A binder at this site on a bacterial clan AA aspartic protease faces a mixed surface of strands, loops and helix. It must cover oily side chains without stranding the polar and charged groups between them. The binder here is a nanobody, numbered sequentially along its chain, as is the target. All structures and effects come from a prediction model, with no binding measured.

Target: MGKVIERVKFTSLFDPNKSIEVEAVIDTGATMVVLPQNLVDELGLKKVREVKVRYANNATEVKSIYGVVTIEIKGRTGNFDVLAEAEGSQPLIGQVVLEVLDLVVDPKTRTLIPNPRSPDMPMIEIL

Starting nanobody: QVQLVESGGGLVQAGGSLRLSCAASGRTSSINVMGWFRQAPGKEREFVAAISWIFGSTYYADSVKGRFTISRDNAKNTVYLQMNSLKPEDTAVYYCAASTIYRTDVSPSSNFAYWGQGTQVTVSS

Backbone model:
């Protein structure tokens, strides 16, 4: 059973000359974008805040959130904060990116595709 | 598709305060980040501050951190820059900018696709 992997372009929102293109795992069980610290530093991202992360074994760890990165994936773009992980860790694209960019994993092909129901979807009307 | 209108610029003495506003109109539902840049005569445009539309995170250039505060009025699609402890080196034209979400195969030509016309801030000694 293979992972869902996509090529993703990450660009510093504040400096378009700072850009990387890497493979990232699409992880629908993760919330945020995750980047290794060395890529966060290469992009020159700015620290926003710290958060406490709780693991299944009840261990906790303090992690840092950086921003802003422009993510381009499957021809769609948006701006996101990222959770920094240890150097050498796998870049991850979490559920927030899929929801904001309206992308879904196709279970038959195990690839990331635009949501077939929504490429030009009407906005939710508020009365 | 998105129009940005700045206001609040003017002349102020060093140590003083000024509040800039930027109102967004048009297809504002696509806005993901808004921010402020500035350009002094003979210098390149530089980043000042930004706020994430969805996450509420704020970001500042080192030169303004602790003195400037960016905020957003969720009800009015308006972003503010509160500038305190102003210095003569803060003198510049200040531009509001917006970055948007693209849901098609069209990449933007820059990270910030929309810009206001700018507002002059002059800080005198």

All mutations are in the binder. Each mutant is compared with the parent sequence, the best design up to that point, and replaces it only if it improves on it.

## Mutant 1

How does Y59D/I101L affect recognition of the target?

Prediction: Recognition suffers badly, and the model finds no reliable complex. In the parent, Y59 in CDR2 lies against target F14, V48, G67 and V68 and hydrogen-bonds to D81. Aspartate would remove the ring and bring negative charge toward that acid. Leucine also reshapes the contact of CDR3 residue 101 with target V100, so either mutation could contribute.

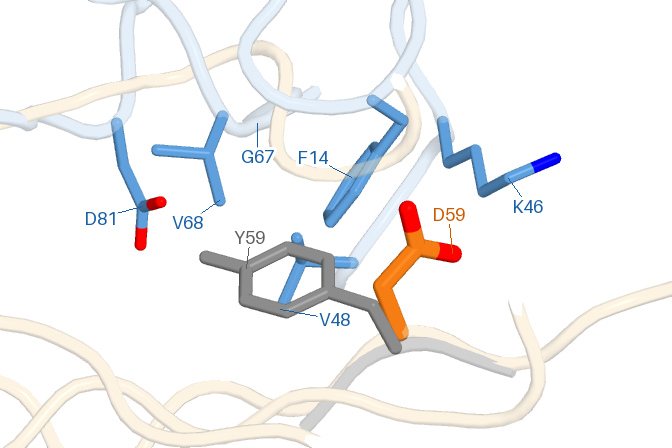
Y59D on the parent's pose near target F14, V48, V68 and D81, with the old side chain gray, the new one orange and target residues blue. In every panel, a dashed line is a polar contact in that particular model; the discussion ignores those that don't recur across predictions.

## Mutant 2

What does I54T/T104S do to complex formation?

Prediction: It is essentially unaffected, and the parent stays. Shortening CDR2 residue 54 loses its contact with target V100, while CDR3 residue 104 only grazes target G75 and R76 as either threonine or serine. Binder F112 gains contact with target F14, perhaps offsetting the loss.

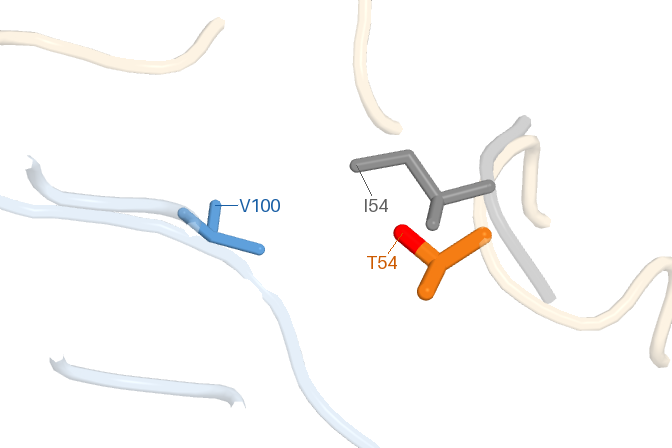
I54T beside target V100.

## Mutant 3

Does S57R/V106E make the nanobody bind better?

Prediction: No, it binds far worse, with no dependable placement. S57 in CDR2 hydrogen-bonds to target R49 and D81. Arginine is much longer and would bring positive charge near R49. V106 in CDR3 has no lasting contact, which makes S57R the likelier cause, though it is not tested alone.

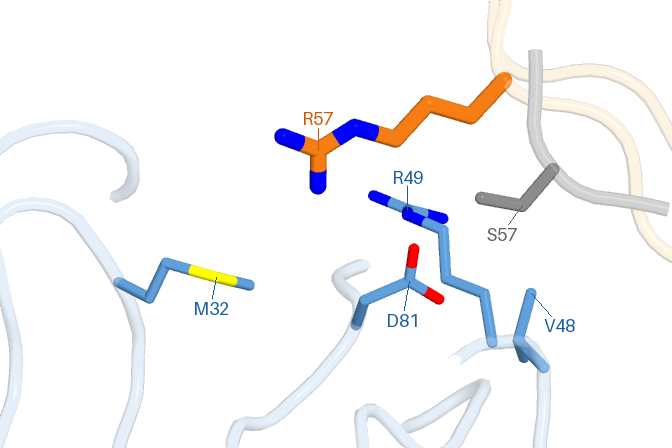
S57R among target M32, V48, R49 and D81.

## Mutant 4

Is A50V/Y102I a weaker or stronger partner?

Prediction: Much weaker, and its position becomes uncertain. A50 in CDR2 touches target F14, where valine may be too bulky. Y102 in CDR3 forms a main-chain hydrogen bond with target T77. Isoleucine could keep that bond in principle, so any harm it does may come through loop shape.

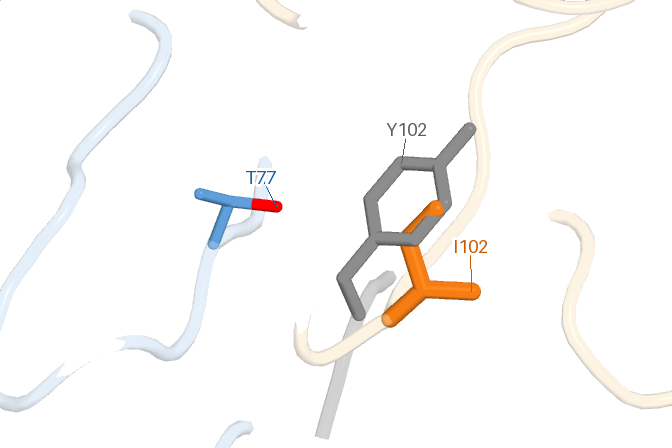
Y102I beside target T77.

## Mutant 5

How does F55Y/N111R change recognition?

Prediction: Recognition improves, and this becomes the parent sequence. In CDR2, F55 touches target V96, whereas Y55 lies against F80 and D81, a mixed patch that plausibly suits a ring with a polar tip. In CDR3, R111 gives up asparagine's hydrogen bonds to the backbone of target S12 and L13 and rests against T11, L13 and T70. The pair succeeds even though R111 nears the like charge of target K9.

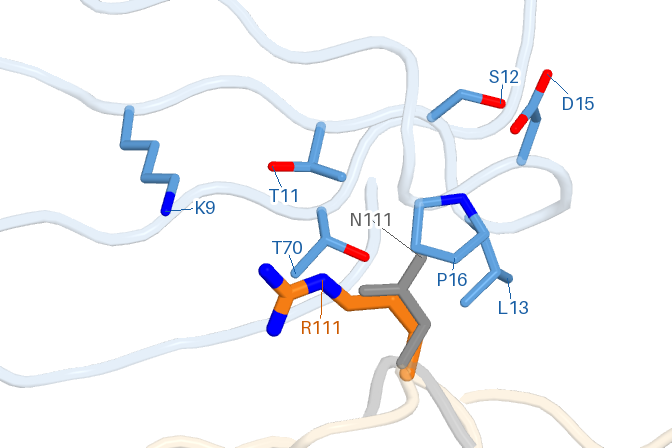
N111R near target K9, T11, S12, L13 and T70.

## Mutant 6

What effect does T100V/T104Y have on complex formation?

Prediction: It is favoured, and both CDR3 mutations carry forward. Binder residue 100 only brushes target T77 and N79, before and after. T104 hardly reaches target D120, but Y104 spreads across D120, M121 and P122. That added surface is a plausible source of the gain, although valine may also help shape the loop.

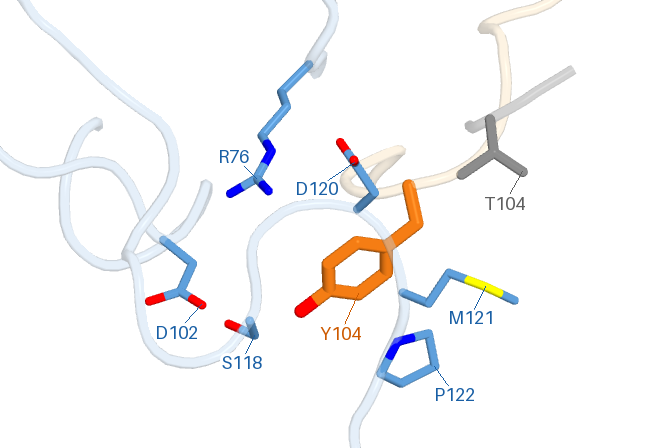
T104Y near target D120, M121 and P122, with the old binder laid onto the new pose.

## Mutant 7

Does I101W/S107Y strengthen binding?

Prediction: No, binding drops sharply and no convincing complex forms. In the parent's CDR3, I101 meets target V100 and S107 sits against target T77. Two large rings may crowd these spots. Still, the more modest leucine at 101 also appears in a failed mutant, so shape could matter as well as size.

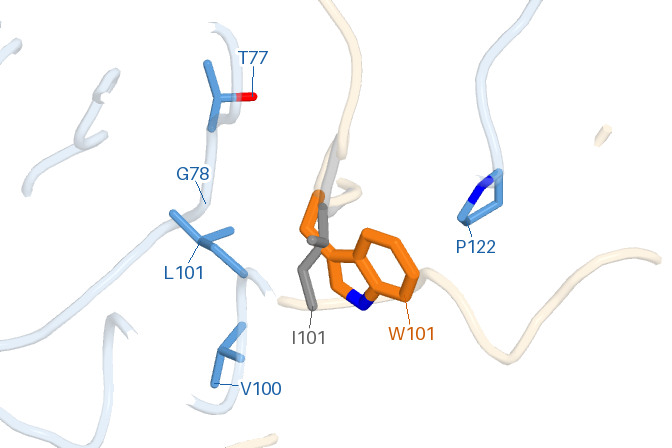
I101W near target T77, G78, V100 and L101.

## Mutant 8

Is N32Y/Y59V a stronger or weaker partner?

Prediction: Far weaker, with no settled arrangement on the target. N32 in CDR1 hydrogen-bonds to both the backbone and side chain of target N79, which tyrosine is unlikely to reproduce. Valine at 59 stays hydrophobic but lacks the ring that covers target F14 and V68 and the hydroxyl that reaches D81.

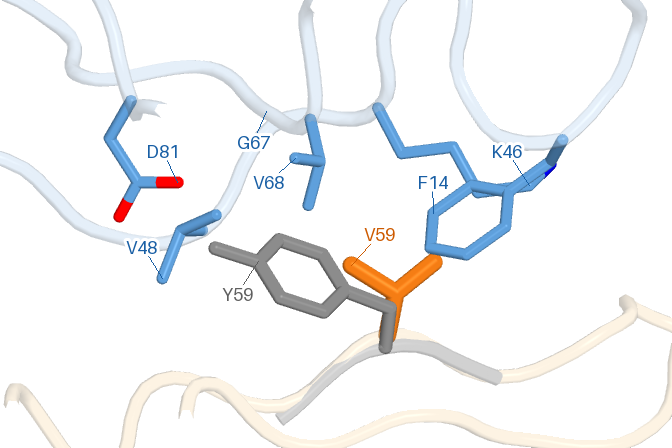
Y59V on the parent's pose near target F14, V48, V68 and D81.

## Mutant 9

What happens to recognition with W53L/S99A?

Prediction: It improves, giving a new parent sequence. CDR2 residue 53 makes no persistent contact in either form. In CDR3, A99 trades serine's hydrogen bond to target N79 for nonpolar contact with L13, suggesting that the bond is dispensable. Binder F47 and Y55 pick up target K46 and V96 respectively, while binder V33 leaves N79. Neither mutation can claim sole credit.

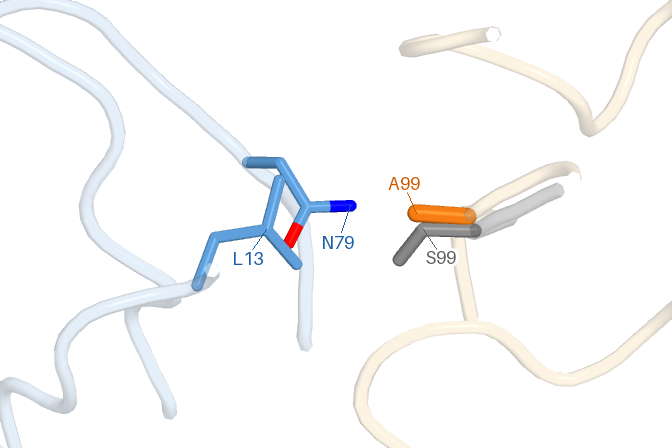
S99A with target L13 and N79.

## Mutant 10

How does complex formation respond to N32G/Y104K?

Prediction: It is strongly disfavoured, and the model cannot place the binder with confidence. Glycine removes the amide that bonds to target N79. Lysine replaces the ring lying on target D120 and P122, and any attraction to D120 fails to rescue the pair. Earlier designs manage without that ring, so suspicion falls more on N32G.

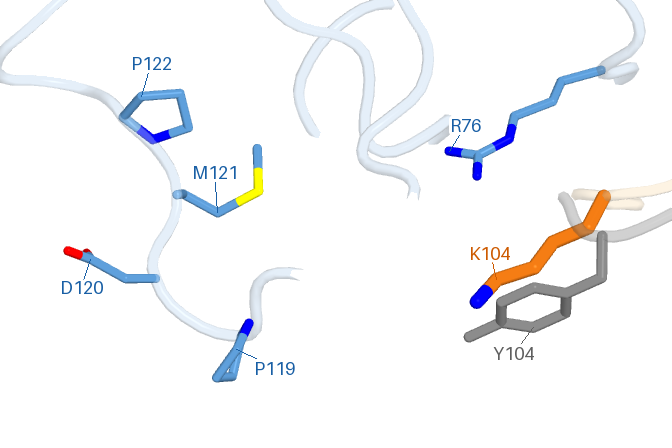
Y104K near target R76, D120, M121 and P122.

## Mutant 11

Does A99N/R111W improve binding?

Prediction: No, it binds much worse, without a trustworthy docking position. Binder A99 and R111 both touch target L13, and R111 also meets T11. Asparagine needs more room than alanine or serine, and tryptophan replaces a flexible chain with a rigid ring. Either could crowd L13.

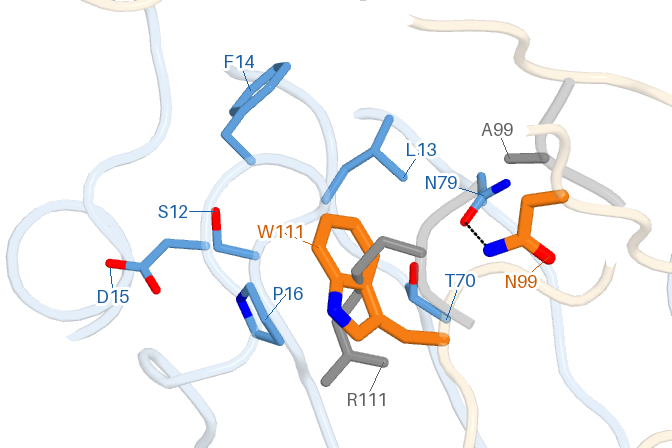
R111W and A99N near target S12, L13, P16, T70 and N79.

## Mutant 12

Is T58Q/S109G a weaker or stronger partner?

Prediction: Stronger, and it takes over as the parent sequence. Neither original residue holds a contact, and Q58 in CDR2 and G109 in CDR3 merely skim target V48 and E72. The benefit looks indirect, perhaps from loops settling differently. Binder Y59 gains a hydrogen bond to the backbone of target G67, S107 gains one to target T77, and S110 replaces R111 against target T11.

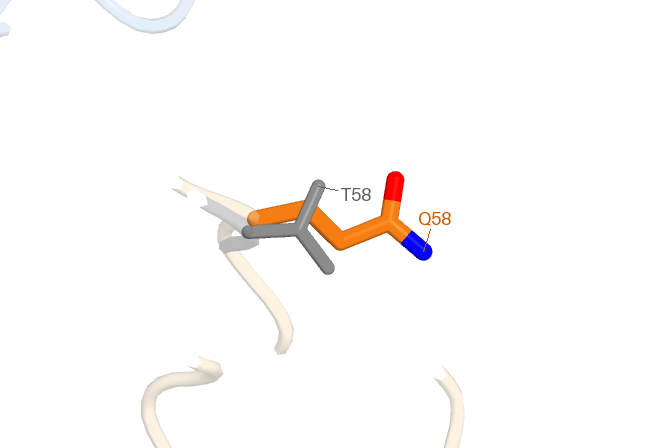
T58Q, with no target residue close enough to be drawn.

## Mutant 13

How does I54T/A99Y affect recognition?

Prediction: Recognition suffers severely, leaving no credible complex. Tyrosine probably overfills the space that A99 occupies beside target L13. I54T is tolerated in mutant 2, which points toward A99Y, but I54 now touches target F80 as well as V100, so shortening it may cost more here.

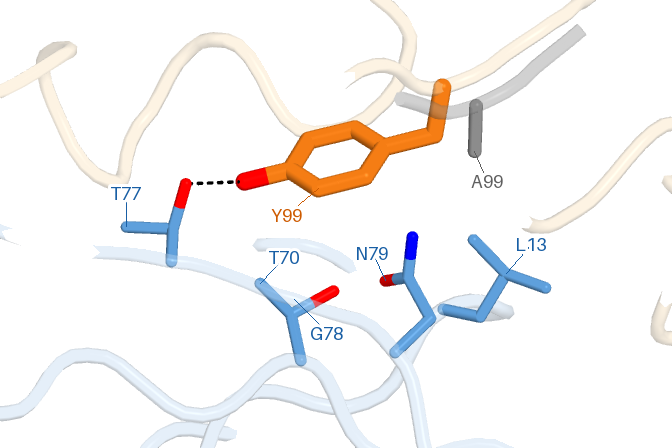
A99Y near target L13, T70, T77 and N79.

## Mutant 14

What does N32R/Y102S do to complex formation?

Prediction: It is heavily disfavoured, and the binder's placement is unreliable. Arginine can donate hydrogen bonds but is probably too long to mimic N32 against target N79. Serine retains the backbone atoms through which residue 102 pairs with target T77, so the contacts do not show what losing that ring costs.

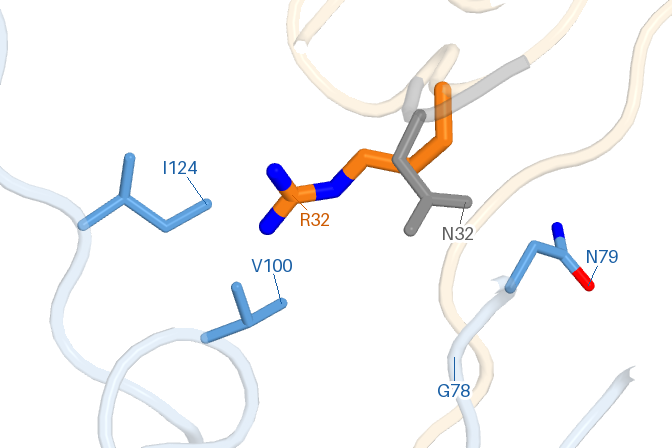
N32R near target G78, N79, V100 and I124.

## Mutant 15

Does N32R/Y55I make binding tighter?

Prediction: No, binding is far worse, with no well-defined complex. The amide facing target N79 is lost again, and isoleucine replaces the ring spanning target F80, D81 and V96. Since N32R also appears in the previous failure, this says little about Y55I itself.

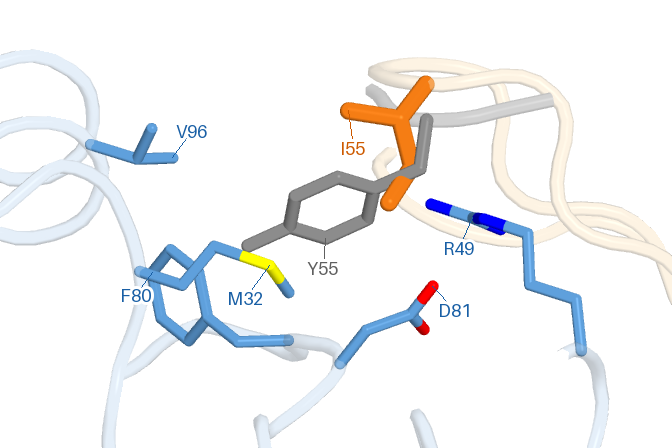
Y55I on the parent's pose near target F80, D81 and V96.

## Mutant 16

Is D105Y/S107N a stronger or weaker partner?

Prediction: Apparently neither, so the parent stays. CDR3 residue 105 goes from no lasting contact to grazing target G75, while N107 loses serine's hydrogen bond and contact with target T77. Binder R103 and Y104 gain contacts with target D102 and L127 respectively, which may compensate.

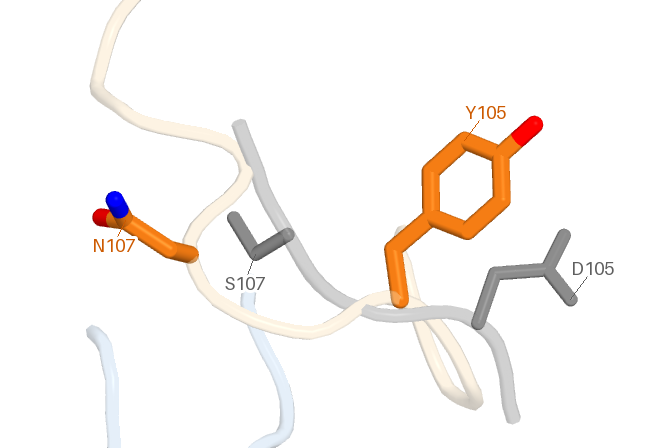
S107N and D105Y, with the old binder laid onto the new pose and no target residue close enough to be drawn.

## Mutant 17

What is the effect of Y55G/A99D on recognition?

Prediction: Recognition falls steeply, and no binding position is convincing. Glycine strips away the side chain covering target F80, D81 and V96. Aspartate puts a charge and extra bulk beside the oily target L13. Both are plausible causes.

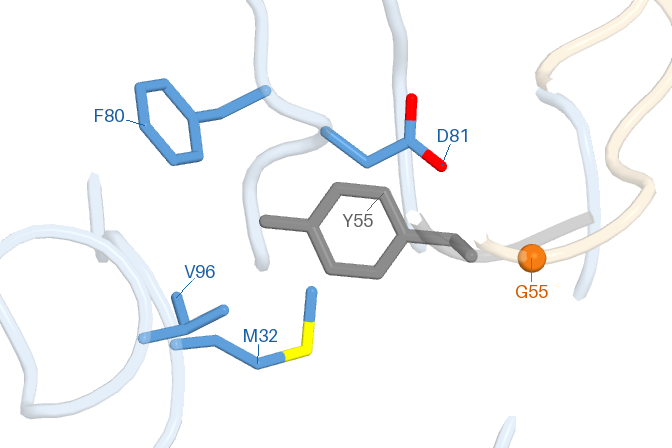
Y55G near target M32, F80, D81 and V96.

## What the target wants

Mutant 12 is the best design overall, carrying W53L/F55Y/T58Q/S99A/T100V/T104Y/S109G/N111R. It is predicted to be far better than the starting nanobody, and its interface is modelled with confidence.

Its sequence: QVQLVESGGGLVQAGGSLRLSCAASGRTSSINVMGWFRQAPGKEREFVAAISLIYGSQYYADSVKGRFTISRDNAKNTVYLQMNSLKPEDTAVYYCAAAVIYRYDVSPGSRFAYWGQGTQVTVSS

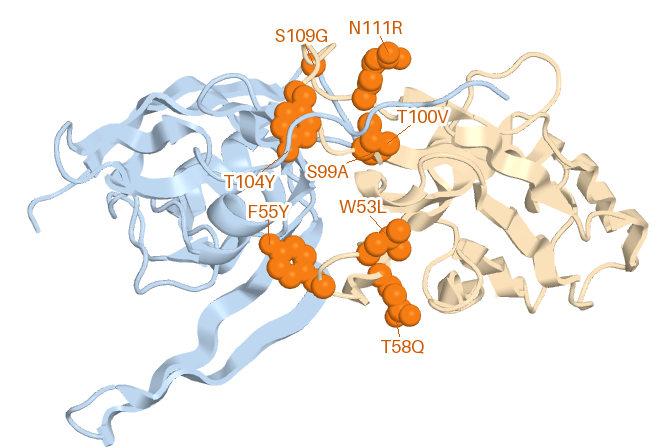
The whole final complex, with the target pale blue, the binder pale orange and side chains that differ from the start as orange spheres.

Because mutations come in pairs, preferences at single positions are inferences. The predictions favour nonpolar cover for target L13 and F14, supplied by binder V33, F47, A50, A99 and F112. They favour tyrosine at binder 59, whose ring covers target F14, V48 and V68 and whose hydroxyl can serve D81. An aromatic residue at 55, preferably tyrosine, suits target F80, D81 and V96, while binder I101 and the more replaceable I54 cover target V100.

At the polar spots, the predictions favour compact hydrogen-bonding partners: binder N32 for target N79, and S57 for target R49 and D81. CDR3 adds backbone bonds from residues 100, 102 and 103 to target N79, T77 and R76 respectively. Y104 and R111 arrive in improved mutants but are not among the final design's main contacts.

The changes to avoid are those that recur in mutants predicted to fail: replacing N32, Y59, I101 or Y102, removing the ring at 55, or putting anything larger than serine at 99. Peripheral positions such as 53, 58 and 109 appear to leave more room for change.